# Designing a minibinder against the strands and helix of an SRCR domain-containing protein

The binder covers a surface near the C-terminal end of its target, an SRCR domain-containing protein from Atherinomorphae fish. Here two strands and a helix present a mixture of lysines and hydrophobic side chains. The binder, a 69-residue minibinder, lays its own strands alongside those of the target.

Target sequence: MEKVFLLIVAASVEAQIRLSGPNLCSGRVEILHNGVWGTVCDDGWDLTDAAVVCRQMGCGSALTAPPQAYFGAGTGQIWLDDVACNGSESNLSQCTHNGYGVHNCVHGEDAGVNCSEFVPQYKKVVKIKLLAPPTLDMNDPAVQEDLLQQLSQKLKDQGVDGEVKLSWKKLPD

Starting binder: QRRRLSREAREALRRYAEERGEDPEELLREYEDGEEYDVEASYPTSNPDLPFLAADINGVKVVVVEVEN

This is the structural model for those sequences.
């Protein structure tokens, strides 16, 4: 007598997407359907749709939803057209659309995204002066790390947008 | 060689001293003797420059004195 009959062979890769572009969080949107990668048409493509893609990719929020093959024209199948996400979907495949392979598009109309997780960064050296009380050991790594973490937060409180990452550098002199 | 505080750093310290009711000239004098460190910073290019600021962090008085170009 069998003890366990419940076996789920879910096609977990069915909803898979990828971005073809300059980095992992920007590019032409492609979706896997029936084992074939295909593109998304830019008809009705907007920031709400891009936000679902960026979230599904683990790339933060959407900055832009470029149309007109901004990241280059794909080849082969165009899977989705007239995608209309409501914004709460966890996967692009859950958004309404015209049906897989149903479109009036060409690859010059391939949709893309720019997600927030790849944000161009300045890298600079900041000089700071410290006055530590005699009861505090500035050679303690925990004190050093806590200081930078709180300094980063104070910079954000002064109006710096996004994440400020700080690390110690030995004094040159 | 010890560097003098920049105008922006002095302004940040004066603002800090006023908020705490401290003597700005005395505080500036104390910071002239402070240890100076280089810190690498990474932040989005959407920001113009990092602000000059003075703060107290767990008893450590900190001032940002210079940002490299």
């Amino acid at each position: 007598m069998e003890k366990v009959f419940l076996l789920i062979v879910a096609a977990s890769v069915e909803a898979q997407i990828r971005l073809s572009g300059p980095n992992l969080c920007s590019g032409r949107v492609e979706i896997l359907h029936n084992g074939v990668w295909g593109t998304v048409c830019d008809d009705g493509w907007d920031l709400t749709d891009a936000a679902v893609v960026c979230r599904q990719m683990g790339c933060g929020s959407a900055l832009t939803a470029p149309p007109q093959a901004y990241f280059g024209a794909g080849t082969g199948q165009i899977w989705l057209d007239d995608v209309a996400c409501n914004g709460s979907e966890s996967n692009l495949s859950q958004c309404t659309h015209n049906g897989y392979g149903v479109h009036n598009c060409v690859h010059g109309e391939d949709a893309g995204v720019n997600c927030s997780e790849f944000v161009p960064q300045y890298k600079k050296v900041v000089k700071i002066k410290l006055l530590a009380p005699p009861t505090l050991d500035m050679n303690d790594p925990a004190v050093q790390e806590d200081l930078l973490q709180q300094l980063s937060q104070k910079l954000k409180d002064q109006g710096v947008d996004g994440e400020v990452k700080l690390s110690w550098k030995k004094l040159p002199d | 060689q010890r560097r003098r505080l920049s105008r922006e750093a002095r302004e940040a310290l004066r603002r800090y001293a006023e908020e705490r009711g401290e003597d700005p000239e005395e505080l500036l004098r104390e910071y002239e003797d402070g240890e100076e460190y280089d810190v690498e910073a990474s932040y989005p290019t959407s920001n113009p420059d990092l602000p000059f600021l003075a703060a107290d962090i767990n008893g450590v008085k900190v001032v940002v004195v210079e940002v490299e170009n």

All structures are computed, and each verdict rests on a prediction of the interface, with no affinity measured. Residues numbered above 100 belong to the target, and the rest to the binder. Each trial is compared with the baseline, the best design up to that point.

## The first strand and its neighbors

Trial 1 makes the mutations V39T and A55G, and predicted binding is much weaker. In the baseline, Val39 rests against Leu148, Leu166 and Trp168, while Ala55 touches Lys154. The variant cannot be placed reliably on the target, so its contacts are unknown. A hydroxyl among hydrophobic residues and a flexible glycine in a strand are both plausible liabilities.

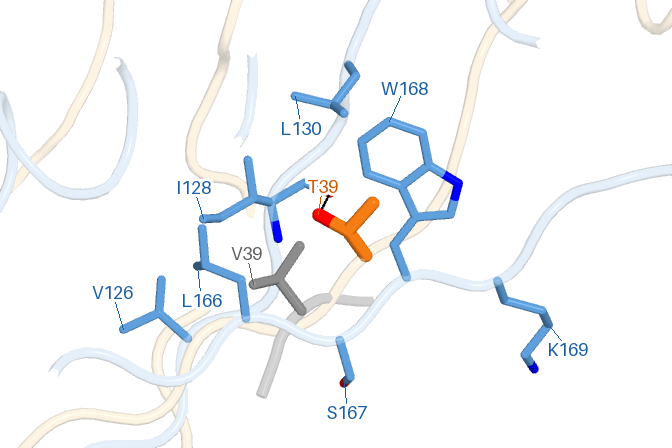
V39T near Leu166 and Trp168, with the old side chain in gray, the new one in orange and target residues in blue. Throughout, dashed lines are the polar contacts of just the one model drawn; some don't hold up in repeat predictions, and the text doesn't count them.

With Y31V and S42E, trial 2 gives weaker predicted binding. Tyr31, on the binder's second helix, lies against Leu131, which the shorter valine only grazes. Glu42 keeps the backbone hydrogen bond that serine makes to Lys165. The lost aromatic packing is the likelier cause, though the mutations are not tested separately.

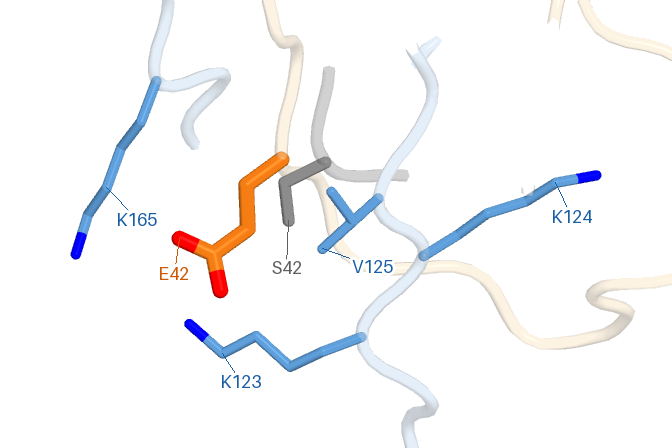
S42E beside Lys123, Val125 and Lys165.

Trial 3 pairs A41W with T45L, and binding is predicted to weaken. Ala41 makes only glancing contacts, whereas tryptophan reaches Lys124, Val126, Val160, Val164 and Leu166. At the end of the strand, Leu45 gives up most of threonine's contact with Tyr122. The extra hydrophobic contact does not make this pair an improvement.

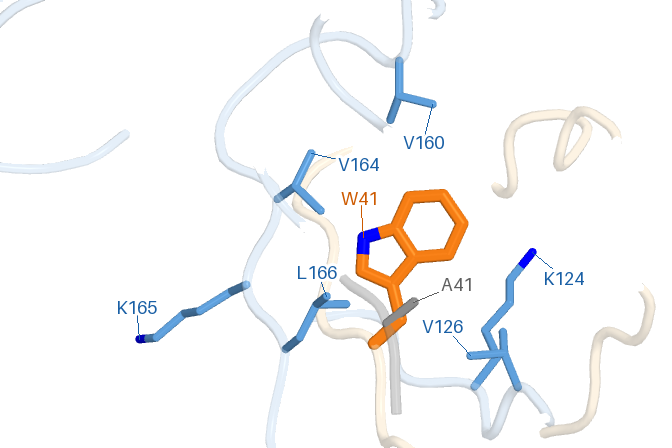
A41W among Val126, Val160, Val164 and Leu166.

Trial 4 introduces E35S and E36D, and predicted binding is stronger. Glu35 hardly reaches Leu130, but Ser35 forms a backbone hydrogen bond with Ala132. Asp36 stays against Lys129 and adds a salt bridge to it, while binder Ala12 and Asp38 also gain contact with that lysine. The shorter side chains may let this end of the strand sit closer. Both mutations enter the baseline.

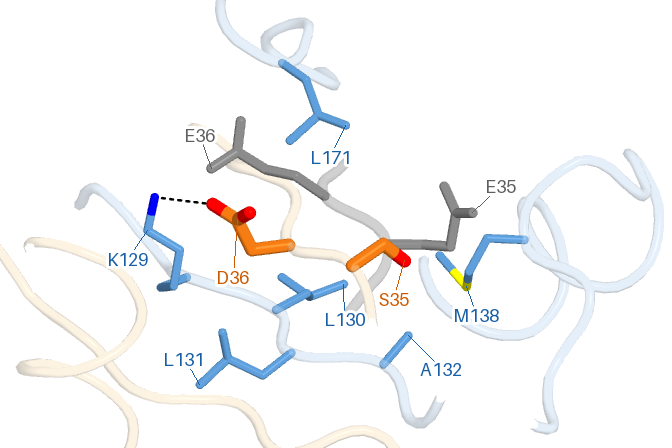
E35S and E36D near Lys129, Leu130 and Ala132.

## Along the target's 121–132 strand and helix

D36F and V65W, in trial 5, leave predicted binding much weaker. Phe36 still touches Lys129 but cannot form a salt bridge. Trp65 keeps valine's contacts with Lys127 and extends to Lys129, while Ala12 and Asp38 lose their packing there. Aromatic bulk seems a poor substitute for charge pairing around this lysine.

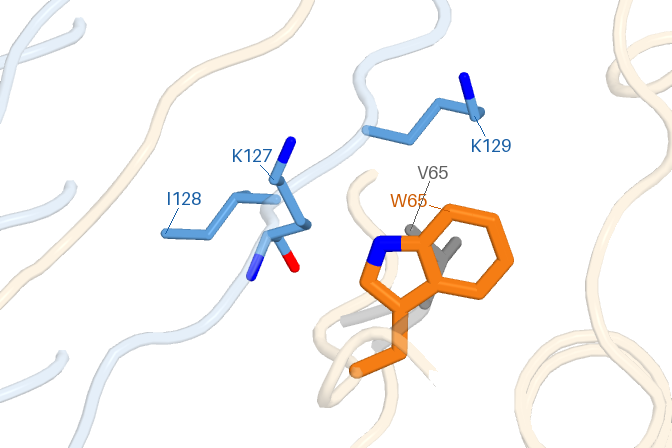
V65W alongside Lys127, Ile128 and Lys129.

In trial 6, Y31F and Y43I also weaken predicted binding sharply. Tyr31 spans Leu131, Ala132 and Pro133, whereas phenylalanine shifts toward Lys129 and Leu130, keeping only Leu131 from that set, and the Ser35 bond to Ala132 disappears. Ile43 retains the backbone bond to Lys124 but loses tyrosine's packing against Lys124 and Val164. Either tyrosine, or both, could matter.

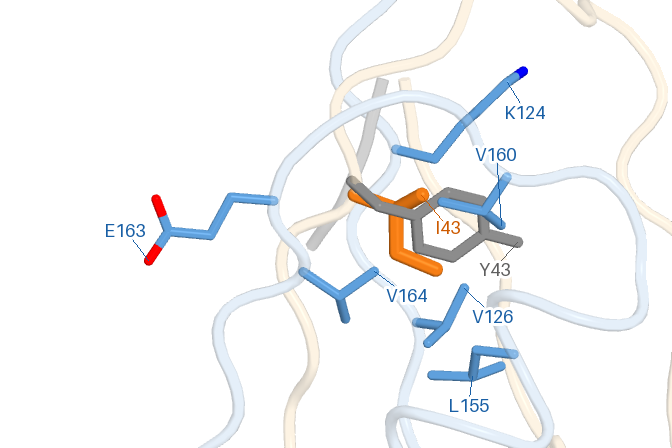
Y43I with Lys124, Val126, Leu155 and Val164.

Trial 7 changes the third strand with V60A and V63F, and predicted binding falls. Val60 bridges Leu130, Ala132 and the helix residue Leu147, which alanine no longer reaches. Phe63 keeps the backbone bond to Lys129 and adds side-chain contact, but Ala12 and Asp38 again stop packing on that lysine, perhaps through crowding.

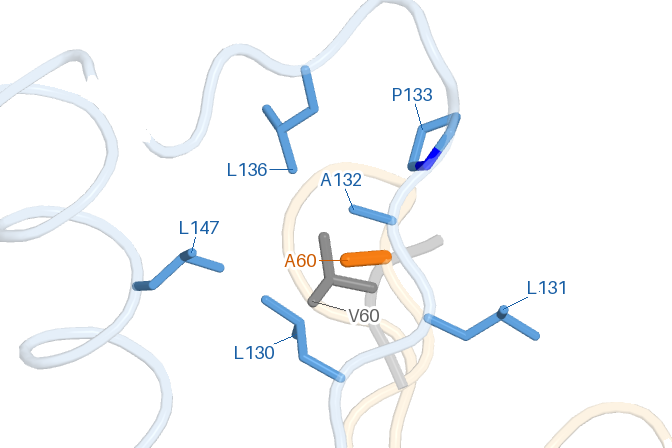
V60A near Leu130, Ala132 and Leu147.

For A41S with E66D, trial 8, the prediction is much weaker binding. Ala41 pairs with the backbone of Val126, while Ser41 bonds to Lys124 instead. Asp66 preserves glutamate's contacts with Lys127. The whole binder shifts, losing its helical contacts with Leu131 and bringing its Arg3 close to the like-charged Lys127. A disturbed strand pairing may underlie the change.

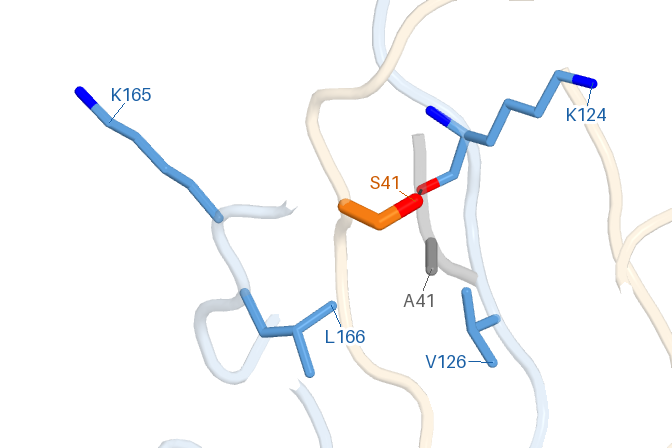
A41S with Lys124, Val126 and Leu166.

Trial 9 tests I57F and K61F, and predicted binding is far weaker. Ile57 sits against Leu147, Gln150, Leu151 and Lys154 on the target helix, but phenylalanine misses both leucines. Phe61 touches Leu131 without the backbone hydrogen bond that Lys61 makes. The binder moves here too, suggesting that one or both rings fit poorly.

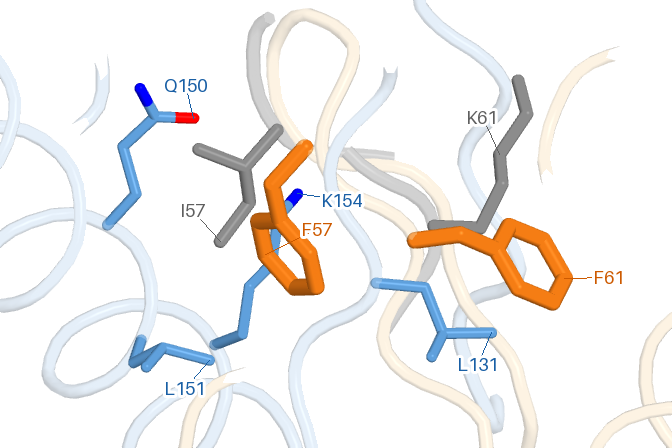
I57F and K61F with Leu131, Gln150, Leu151 and Lys154.

## The first strand between the target's strands

S35A and A41G make up trial 10, with much weaker predicted binding. Ala35 loses serine's backbone bond to Ala132 and only brushes Leu130. Gly41 keeps the bond to Val126, although glycine generally destabilizes a strand. Contacts from binder Glu40 to Val125 and Pro44 to Pro120 also vanish, consistent with a looser strand.

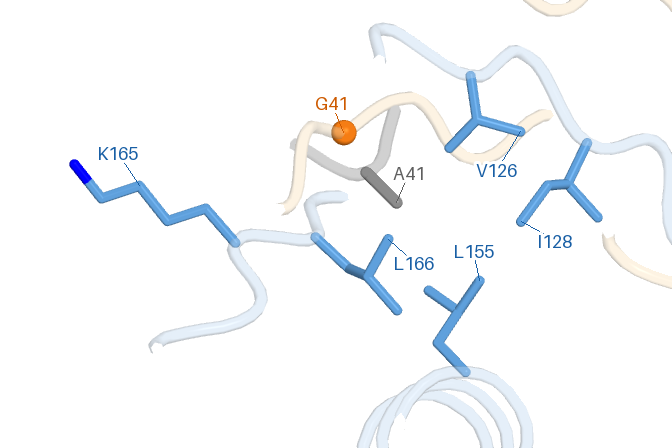
A41G near Val126, Ile128 and Leu166.

Trial 11 combines D36N and V39A, and the model predicts weaker binding. Neutral Asn36 gives up the Lys129 salt bridge and contacts Leu171 instead. Ala39 keeps the backbone bond to Ile128 and still touches Leu130 and Trp168, but falls short of Leu148, Leu151 and Leu166. A charge pair and hydrophobic packing go together, so the cost cannot be apportioned.

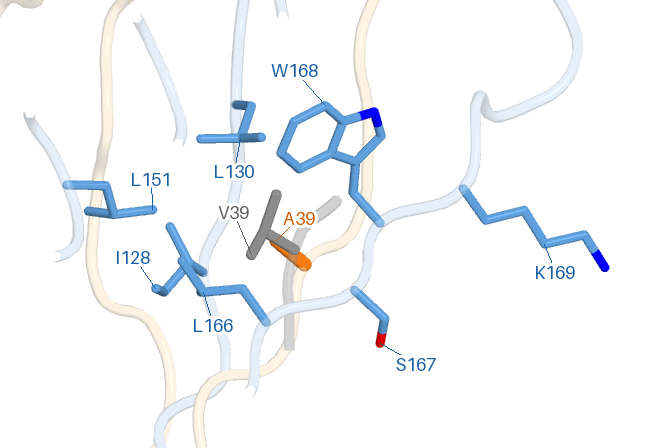
V39A facing Leu130, Leu151, Leu166 and Trp168.

Trial 12, S35V with E66Y, brings a large drop in predicted binding. Like alanine, Val35 fails to keep the bond to Ala132. That bond involves the backbone, so serine may help indirectly by favoring the local conformation. Tyr66 still lies against Lys127 but loses glutamate's backbone bond to it.

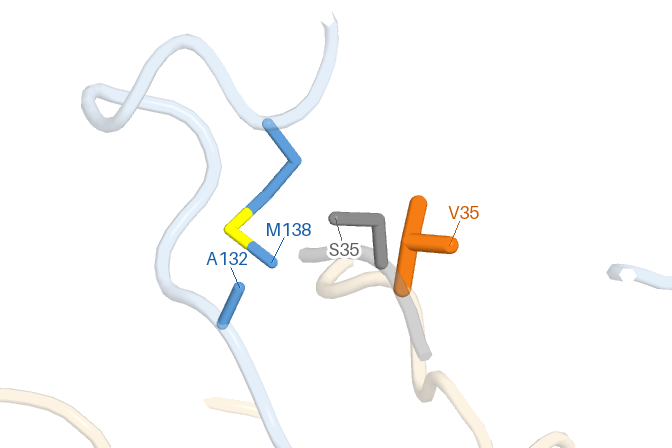
S35V beside Ala132 and Met138.

In trial 13, S42E and P44A make predicted binding stronger. Glu42 keeps the Lys165 backbone bond and adds packing against Val125. Ala44 stays against Pro120 and trades proline's backbone bond to Asp161 for bonds to Gly162 and Glu163, while neighboring Thr45 gains contacts with Val160 and Asp161.

Alanine has the backbone NH that proline lacks, which plausibly improves strand pairing. S42E also appears in the weaker variant of trial 2, so its own contribution is uncertain. Both mutations are carried into the baseline.

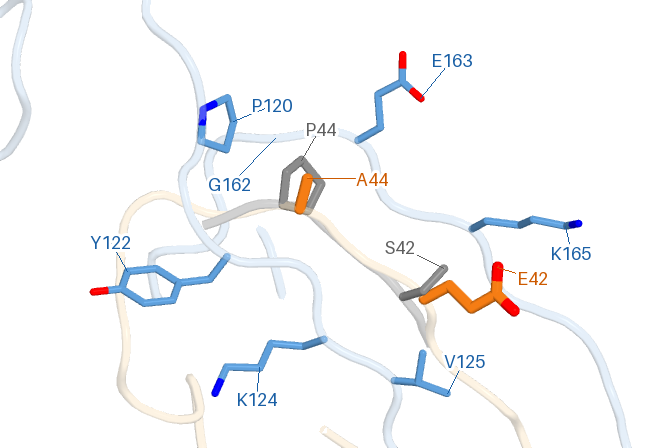
S42E and P44A with Val125, Gly162, Glu163 and Lys165.

## The lysines and the hydrophobic patch

Trial 14 brings in D38V and T45Y, and predicted binding is much weaker. Asp38 forms salt bridges with Lys127 and Lys129, and valine loses these along with the backbone bond to Lys170. Tyr45 lies against Tyr122 and Lys124 but abandons threonine's hydrogen bonds to Gln121, Gly159 and Asp161. The new packing apparently cannot repay the lost polar interactions.

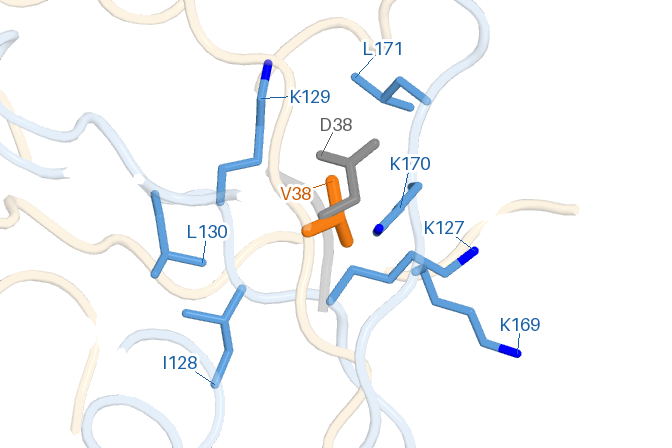
D38V among Lys127, Lys129, Lys169 and Lys170.

With D38Q and E68K in trial 15, predicted binding weakens. Glutamine is polar but uncharged, and loses the same salt bridges as valine. Lys68 keeps the backbone bond to Val125 but loses glutamate's packing there and places a positive charge near Lys127. Both mutations probably worsen the charge match to this basic surface.

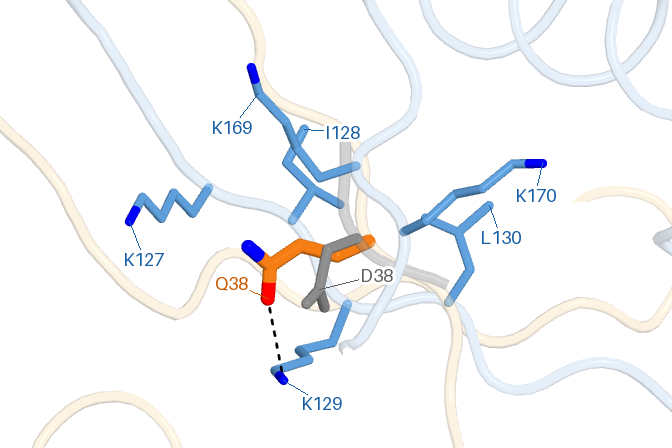
D38Q near Lys127, Lys129 and Lys169.

Trial 16 applies D36Q and A44K, and binding is predicted to be far weaker. Asp36 now pairs with both Lys129 and Lys170, whereas glutamine forms no salt bridge and scarcely touches the target. Lys44 preserves the backbone bonds to Gly162 and Glu163 but loses contact with Pro120. As with phenylalanine and asparagine at position 36, the missing negative charge is a likely factor.

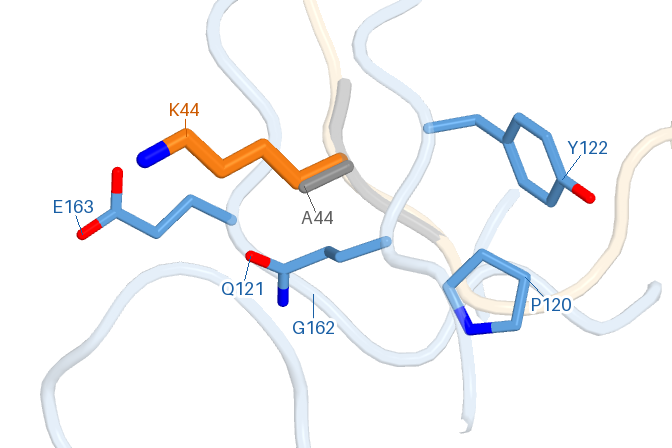
A44K near Pro120, Gly162 and Glu163.

V39I and F52W, in trial 17, give much weaker predicted binding. Ile39 contacts the same residues as valine, so the contacts reveal no fault there. Phe52, in a binder loop, rests on Lys154 and Leu155 of the target helix, while tryptophan leaves both and merely skims Gln158. That loss is the more evident explanation, though tight packing around isoleucine cannot be excluded.

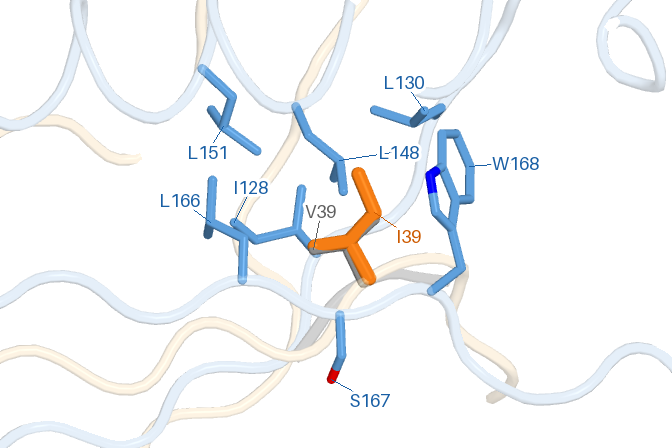
V39I among Leu130, Leu148, Leu151 and Trp168.

## What this surface asks of a binder

The best design is that of trial 13, carrying E35S, E36D, S42E and P44A. Its interface is modelled with confidence, and its predicted binding is much stronger than that of the starting binder.

Final binder: QRRRLSREAREALRRYAEERGEDPEELLREYEDGSDYDVEAEYATSNPDLPFLAADINGVKVVVVEVEN

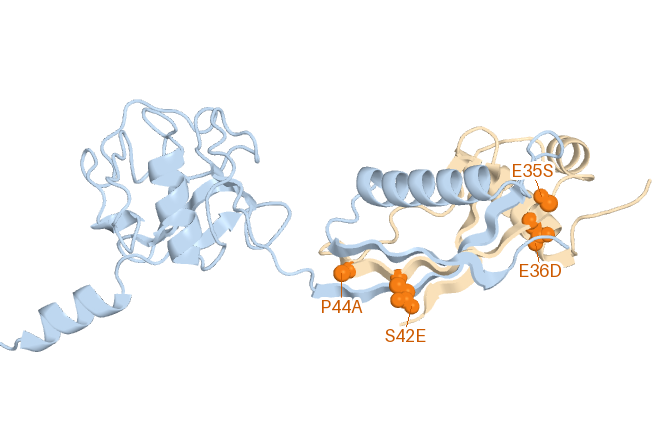
The final complex, with the target in pale blue, the binder in pale orange and side chains that differ from the start as orange spheres.

Since every trial changes a pair of residues, preferences at single positions remain inferences. The predictions favor extended backbone pairing, with binder residues 35–45 bonding to both target strands and the third strand running along Val125 to Leu131. Serine suits position 35, alanine suits 41 and 44, and threonine suits the polar end at 45. Glutamate is accommodated at 42.

They also favor negative charge toward the target's lysines, particularly Asp36 and Asp38 facing Lys127, Lys129 and Lys170. The hydrophobic contacts appear to depend on fit: Val39 among the leucines and Trp168, Ile57 and Val60 against the helix, Phe52 on Lys154 and Leu155, Tyr31 over Leu131, and Tyr43 beside Val126 and Val164.

The changes to avoid, on these predictions, are neutralizing the aspartates, adding positive charge near Lys127, putting glycine in the strands, shrinking the hydrophobic anchors and introducing larger aromatic rings where smaller side chains already fit.